Antibody Fv design against a bacterial DUF433 domain-containing protein

Target sequence: MAVAVQKMKVHPYIVKHKGVCGGRSIIDGTRIPVWSLIKWYKLGMSLEDIIRDFPQLPPSHIHDAFSYYYDHQEEIESDIQENDNESYFRKMINEKVVS

Starting Fv: VH: QVQLQQSGADLVRPGASVKLSCTASGFTYTSLLMHWVKQRPEQGLEWIGRILMKKGVTKYAPKFQDKATLTADTSSNTAYLQLSSLTSEDTAVYYCGRGIQFSSWGQGTTLTVSS VL: DIVMTQSQKLMSTSVGDRVSITCKASQIDLFGVAWYQQKPGQSPKPLIYLISNRYTGVPDRFTGSGSGTDFTLTINNVQSDDLADYFCLQNMFYPLTFGAGTKLELK

Backbone model:
Amino acid sequence: MAVAVQKMKVHPYIVKHKGVCGGRSIIDGTRIPVWSLIKWYKLGMSLEDIIRDFPQLPPSHIHDAFSYYYDHQEEIESDIQENDNESYFRKMINEKVVS
Amino acid sequence: QVQLQQSGADLVRPGASVKLSCTASGFTYTSLLMHWVKQRPEQGLEWIGRILMKKGVTKYAPKFQDKATLTADTSSNTAYLQLSSLTSEDTAVYYCGRGIQFSSWGQGTTLTVSS
Amino acid sequence: DIVMTQSQKLMSTSVGDRVSITCKASQIDLFGVAWYQQKPGQSPKPLIYLISNRYTGVPDRFTGSGSGTDFTLTINNVQSDDLADYFCLQNMFYPLTFGAGTKLELK
């Protein structure tokens, strides 16, 4: 009897938690959002230099964040744009007041 | 492991300009992120800005937008802070710092602006 | 700008004590909070990054903690060599901002 292999897009180190970074995707066990790492990369930092700047994180976690980005580009691009926008700060302030 | 060596102390007159340097050693990097910080006893530590040395992409604190110019020479792994139209308010110790986390700091350069 | 407030400018302690230095952000949940030690005439020395991670060579009696807007550097078993100024930094949002510092001195 052959065991069926189900192919899934899985990002085991990327999670979302209510109340952490506005519910945005983060590296599990941290408050580091995926969008922040991608922003540094887009500004010209190499992946290796980003990994070096987070020495307590296994490189697999940062690589998984990049893998997640490529699978969820609209989400992360929107997060980058929102972070550089005054409306993002207003949204975060409103969420703080509600909670 | 990264070591940051800053240029020596400087004494300059009001109205002049000065260019401070920070040279990195310890490994090869072409995308080094370098920050600059001003320290005065009453003002504490103030972030001036940062530069991504390979591309020359800069960001400045609004307070320093018209005071400071950040440049870099990647062939020598050296970042520069140019301060213009110097006044007594520019008298301070200036530090460079490396990386997203500010993981390495230079020894500081004392700038004195005096007539 | 995010203001980082260290409400205690000066703390007096004794060797062997436990000291907690606080830093409060004016705005929302931060992840990029670091701590630095500075002695007179020296550059800041990195202690803690990303709230709770010690740099290599930092004694484990230094611990960082916190969440939301409230962050703490704790020094257990204070040594005379630990007498210095201590600064927090937030490095998430431009402009980067430092706390005003807390000076730790002997009683």

The site on this DUF433 protein combined a hydrophobic patch (Trp40, Leu43, Met45, Phe54) with charged neighbours (Asp49, Arg52, Asp53). The starting heavy chain covered this region, while the light chain lay against the target's Cys21, Arg31, Ile32, Pro33 and Gln56 and reached toward Phe89. Numbering is sequential along each chain, not by an antibody scheme. All structures and binding outcomes here were computed from modelled interfaces rather than measured.

1. Heavy-chain K55I with light-chain F31M/F93M ranked worse than the starting design. Light-chain Phe31 had rested against the target's Cys21, Arg31 and Pro33, and light-chain Phe93 against Phe89, but neither methionine kept a lasting contact. Heavy-chain Ile55 only grazed Leu43, where the lysine had met Gly44. Losing the flat aromatic surfaces probably contributed.

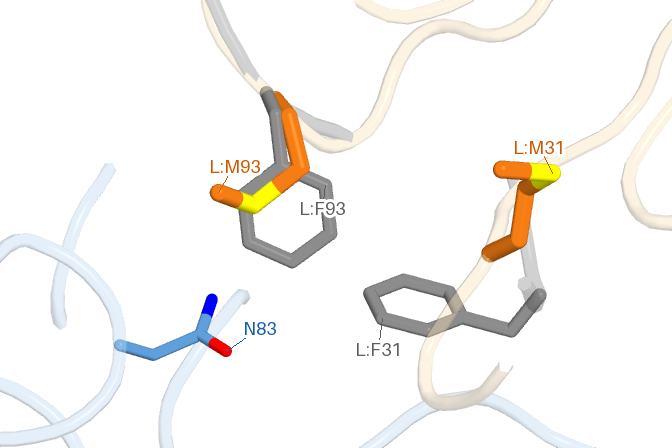
Light-chain F31M/F93M near target Asn83, with the old binder laid onto the new pose, old side chains gray, new ones orange and target residues blue. Throughout, dashed lines are the polar contacts of just the one model drawn; some don't hold up in repeat predictions, and the text doesn't count them.

2. Heavy-chain F102L with light-chain L30I left the ranking about the same. Heavy-chain position 102 stayed off the target, and light-chain position 30 lost only a marginal touch on Arg31. The salt bridge from light-chain Asp29 to Arg31 disappeared, while light-chain Met92 found Trp35 and Phe93 found Asn83.

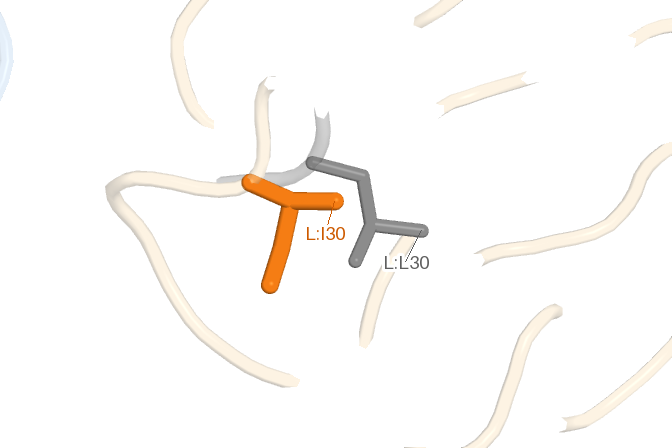
Light-chain L30I, with no target residue close enough to draw.

3. Heavy-chain S31Q with light-chain F93L ranked level with the start. In CDR-H1, Gln31 lay against the target's Met45 and hydrogen-bonded to Asp49 through its backbone, replacing the serine's bond. In CDR-L3, Leu93 gave up Phe89 and merely brushed Asn83, suggesting that the Phe89 contact was dispensable.

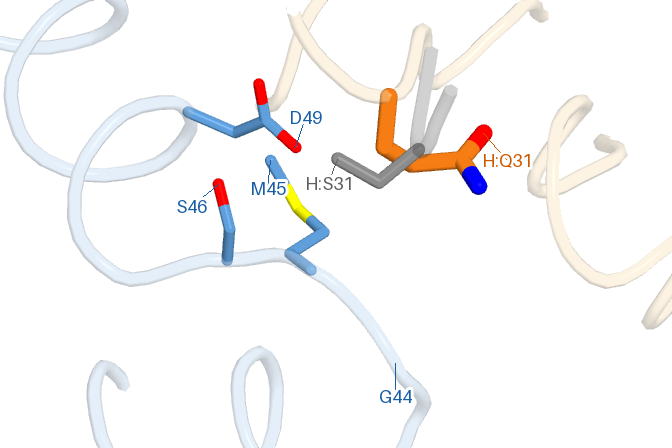
Heavy-chain S31Q beside target Met45 and Asp49.

4. Heavy-chain G99P with light-chain F93Y ranked far worse, and the complex could not be placed reliably. Heavy-chain Gly99 had only skimmed the target's Asp53, but it directly preceded the closely engaged Ile100. Proline may have distorted CDR-H3, although an effect of the tyrosine replacing the ring against Phe89 could not be excluded.

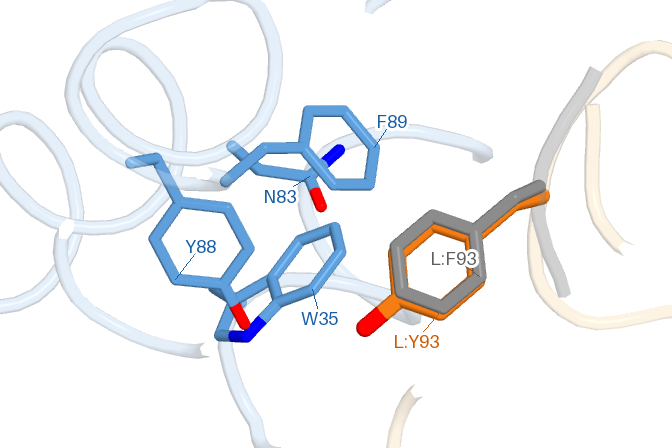
Light-chain F93Y laid onto the earlier pose, near target Trp35, Asn83, Tyr88 and Phe89.

5. Heavy-chain Y29L with light-chain L50V made no real difference. The heavy-chain tyrosine had scarcely reached Asp49, and leucine made no lasting contact. The shorter light-chain Val50 kept the target's Ile32 but lost Phe54, which light-chain Tyr49 picked up, perhaps in compensation.

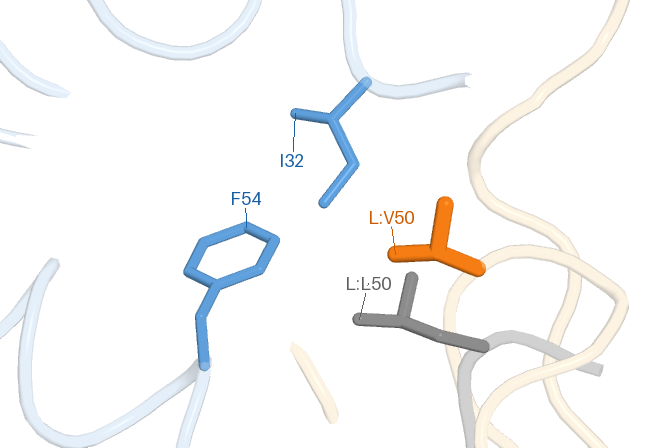
Light-chain L50V with target Ile32 and Phe54.

6. Heavy-chain I100W with light-chain Q27Y ranked much worse and left the binding geometry uncertain. Heavy-chain Ile100 had nestled among the target's Trp40, Met45, Asp53 and Phe54, its backbone hydrogen-bonded to Asp53. Light-chain Gln27 had only grazed Phe89, so crowding by the bulky indole seemed the likelier cause.

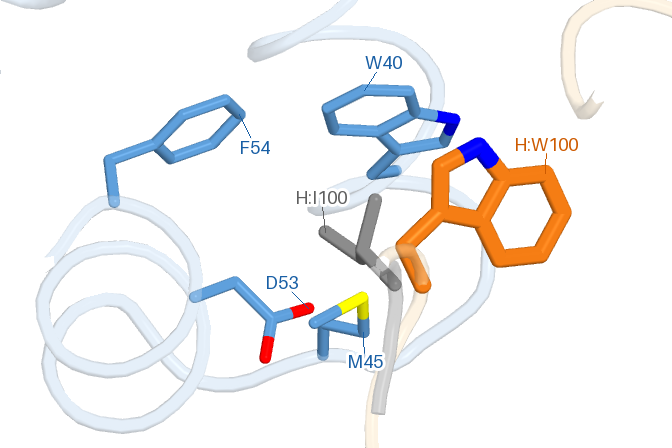
Heavy-chain I100W among target Trp40, Met45, Asp53 and Phe54.

7. With heavy-chain S31T and light-chain F93L, the ranking held steady. Threonine retained a hydroxyl and the hydrogen bond to the target's Asp49. Light-chain Leu93 again exchanged Phe89 for a faint contact with Asn83.

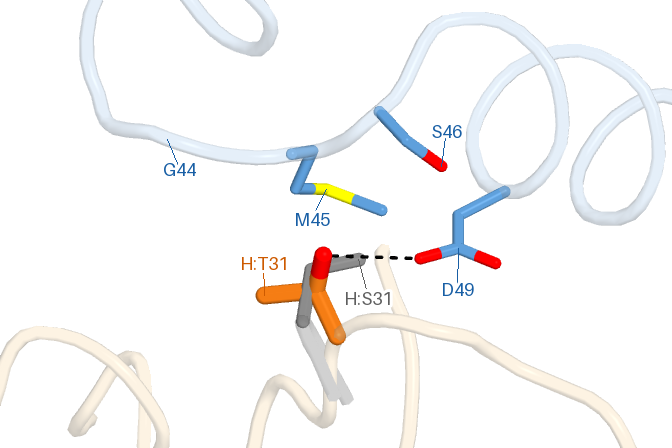
Heavy-chain S31T beside target Met45 and Asp49.

8. Heavy-chain S31Q with light-chain Y94F also ranked about the same. This time heavy-chain Gln31 lost the hydrogen bond and only skimmed the target's Gly44 and Asp49. Light-chain Phe94 settled more firmly against Trp40 than the tyrosine had, so a small loss and gain may have cancelled.

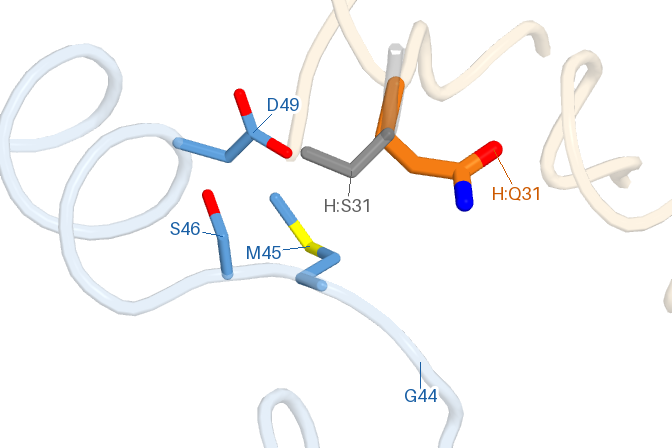
Heavy-chain S31Q near target Gly44 and Asp49.

9. Heavy-chain L52G with light-chain L30F/Y49F ranked far worse, with no dependable model of the complex. In CDR-H2, Leu52 had covered the target's Leu43 and Met45, which glycine has no side chain to do. That was a plausible cause, but the light chain also gained bulk near Arg31 and lost a framework hydroxyl beside Gln56.

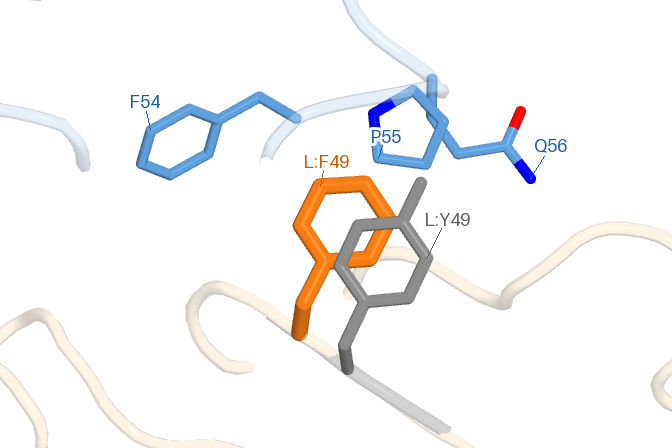
Light-chain Y49F near target Phe54, Pro55 and Gln56.

10. Light-chain F31W/I51M ranked alongside the starting design. In CDR-L1, tryptophan kept the phenylalanine's contacts with the target's Cys21, Arg31 and Pro33 and extended to Trp35, suggesting room for a larger ring. Light-chain Met51 met Arg31 as isoleucine had, while the light-chain Asp29 salt bridge dropped out again.

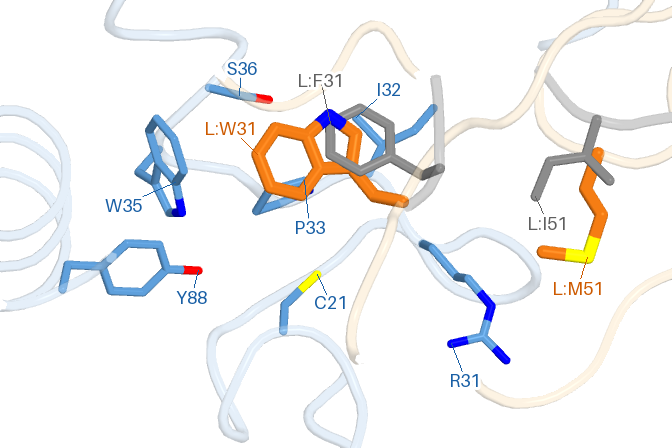
Light-chain F31W/I51M with target Cys21, Arg31, Pro33 and Trp35.

11. Heavy-chain S31G/I100R ranked far worse, and its placement was unresolved. Glycine removed the hydroxyl beside the target's Asp49, though round 8 had tolerated losing that bond. More probably, a long, charged arginine could not replace isoleucine among Trp40, Met45 and Phe54, even with Asp53 nearby.

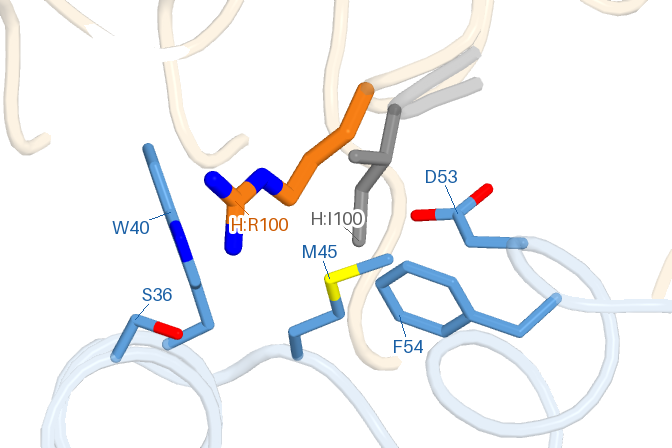
Heavy-chain I100R among target Trp40, Met45, Asp53 and Phe54.

12. For heavy-chain L33H with light-chain Y49I, the ranking was much worse and the model unreliable. Heavy-chain Leu33 had leaned on the target's Trp40, where a polar imidazole may have fitted poorly. The light chain simultaneously lost the ring that lay against Gln56, so either substitution could have been responsible.

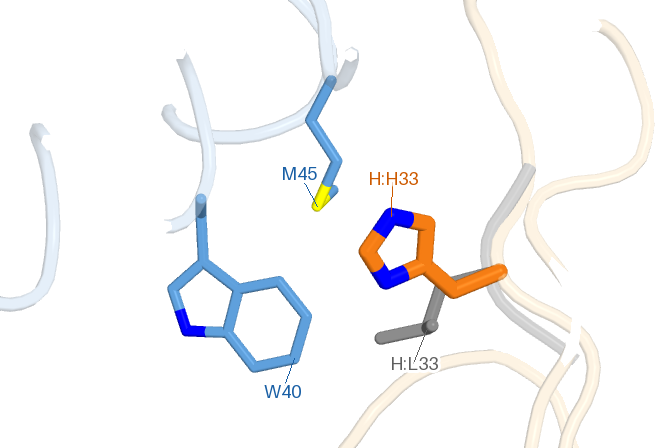
Heavy-chain L33H laid onto the earlier pose, beside target Trp40 and Met45.

13. Heavy-chain Y29D/K55Y ranked worse, without a trustworthy geometry. The substitutions put an acid where tyrosine had brushed the target's Asp49 and a bulky ring where lysine had met Gly44. No new contacts could be read to explain the decline.

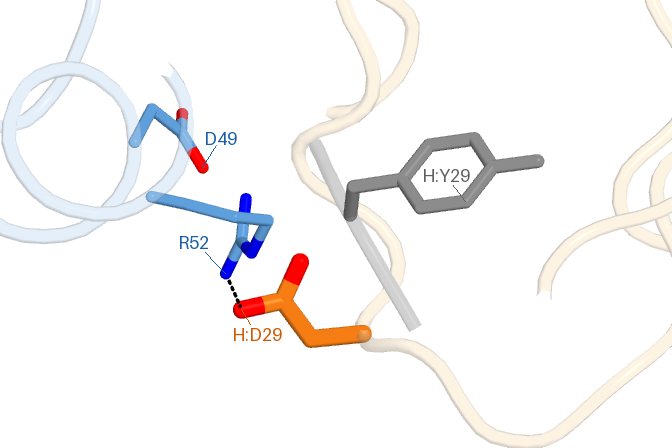
Heavy-chain Y29D near target Asp49 and Arg52.

14. Heavy-chain Y29D/L52I with light-chain G32A ranked better and replaced the start as the running best. Heavy-chain Asp29 formed a salt bridge with the target's Arg52, despite lying near the like-charged Asp49. Heavy-chain Ile52 kept Leu43 and Met45 and added Trp40 and Gly44, while light-chain position 32 stayed off the target. Charge pairing and broader hydrophobic coverage may both have helped. Since Y29D appeared here too, suspicion for round 13 shifted to K55Y.

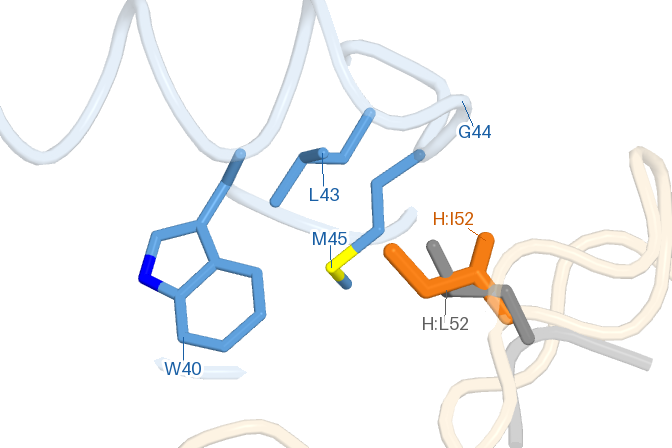
Heavy-chain L52I with target Trp40, Leu43, Gly44 and Met45.

15. Heavy-chain K54S/I100F with light-chain L50T ranked far worse than the new running best and could not be positioned with confidence. Heavy-chain Lys54 had made no lasting contact, while threonine put a smaller, polar group where light-chain Leu50 had met the target's Phe54. As in rounds 6 and 11, a larger residue had replaced heavy-chain Ile100, suggesting a tight fit there, though none of these rounds changed it alone.

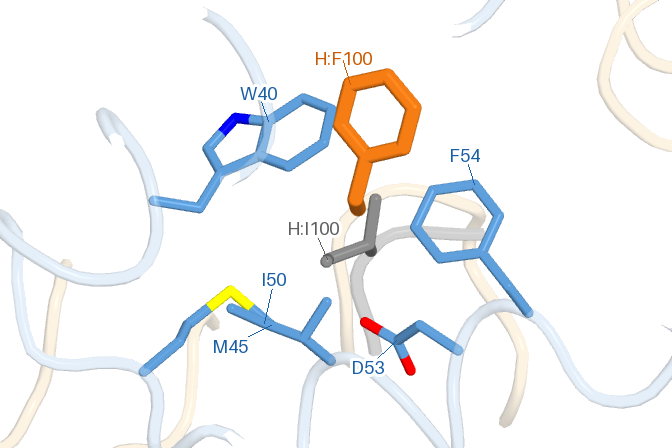
Heavy-chain I100F among target Trp40, Met45, Asp53 and Phe54.

16. Light-chain F93Q/Y94D ranked better and was carried forward. Phe93 of CDR-L3, by then against the target's Arg90, gave way to a glutamine that hydrogen-bonded to the backbone of Asn83. Light-chain Asp94 lost the tyrosine's slight touch on Trp40. The binder also shifted: heavy-chain Arg50 met Trp40 as Ile52 left it, and light-chain Gln27 and Asp29 reached Phe89 and Cys21, respectively. The gain may have come from the new bond, the repositioning or both.

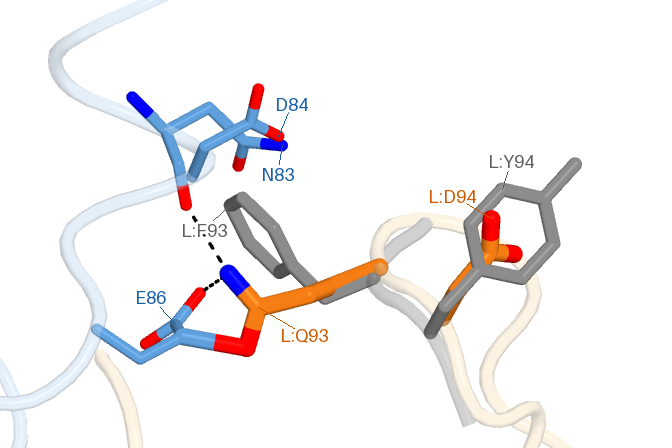
Light-chain F93Q/Y94D near target Asn83, Asp84 and Glu86, with the old binder laid onto the new pose.

17. Heavy-chain L32P with light-chain M92K ranked better than the running best and was kept. Heavy-chain Pro32 lay against the target's Met45 and Asp49, where leucine had made no lasting contact. Light-chain Lys92 preserved the methionine's contact with Trp35 and hydrogen-bonded to Asn83 through both backbone and side chain. Heavy-chain Ser31 gained a hydrogen bond to Asp53 and heavy-chain Lys54 a salt bridge to Asp49, while light-chain Gln27 left Phe89. Proline may have steadied CDR-H1, but the two substitutions' effects were not separated.

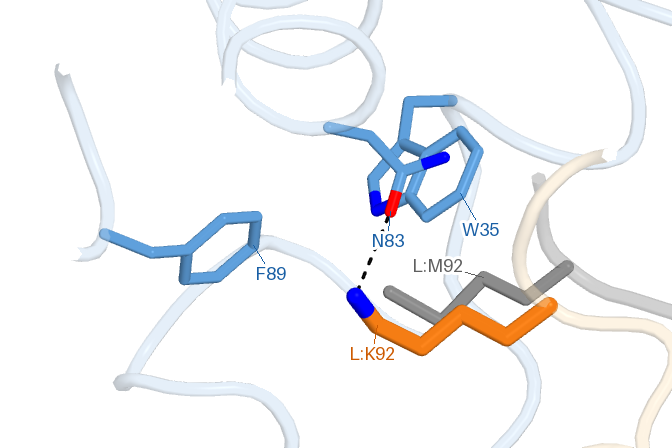
Light-chain M92K with target Trp35, Asn83 and Phe89.

The best design overall carried heavy-chain Y29D/L32P/L52I and light-chain G32A/M92K/F93Q/Y94D. It ranked far better than the start, with a confidently predicted interface.

Final Fv: VH: QVQLQQSGADLVRPGASVKLSCTASGFTDTSPLMHWVKQRPEQGLEWIGRIIMKKGVTKYAPKFQDKATLTADTSSNTAYLQLSSLTSEDTAVYYCGRGIQFSSWGQGTTLTVSS VL: DIVMTQSQKLMSTSVGDRVSITCKASQIDLFAVAWYQQKPGQSPKPLIYLISNRYTGVPDRFTGSGSGTDFTLTINNVQSDDLADYFCLQNKQDPLTFGAGTKLELK

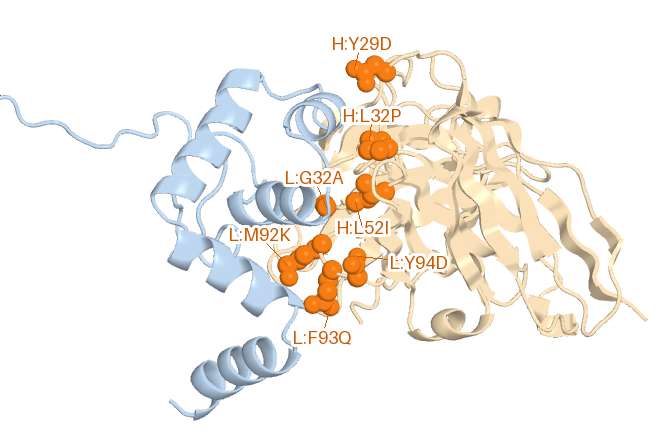
The whole final complex, with the target pale blue, the binder pale orange and side chains that differ from the start as orange spheres.

The predictions favored compact hydrophobic side chains on the target's Trp40, Leu43, Met45 and Phe54 patch: heavy-chain Ile100 at the centre, with Leu33, Ile52 and Pro32 around it. On the light chain, they favored an aromatic ring at position 31 over Cys21, Arg31 and Pro33, an aliphatic residue at 50 against Ile32, and retaining Tyr49 against Gln56.

Around that core, the preferred design used polar partners. Heavy-chain Lys54 paired with Asp49, Ser31 and Gln101 bonded to Asp53, and Asp29 ended up bonding to Arg52 through its backbone. Light-chain Asp29 paired with Arg24, and Lys92 and Gln93 supplied long, hydrogen-bonding side chains for Asn83.

The predictions argued most consistently against bulky or charged replacements for heavy-chain Ile100. They also cautioned against heavy-chain proline at 99, glycine at 52, histidine at 33 and replacing Lys55, and against light-chain methionine at 31, although each was seen only in combination with other substitutions.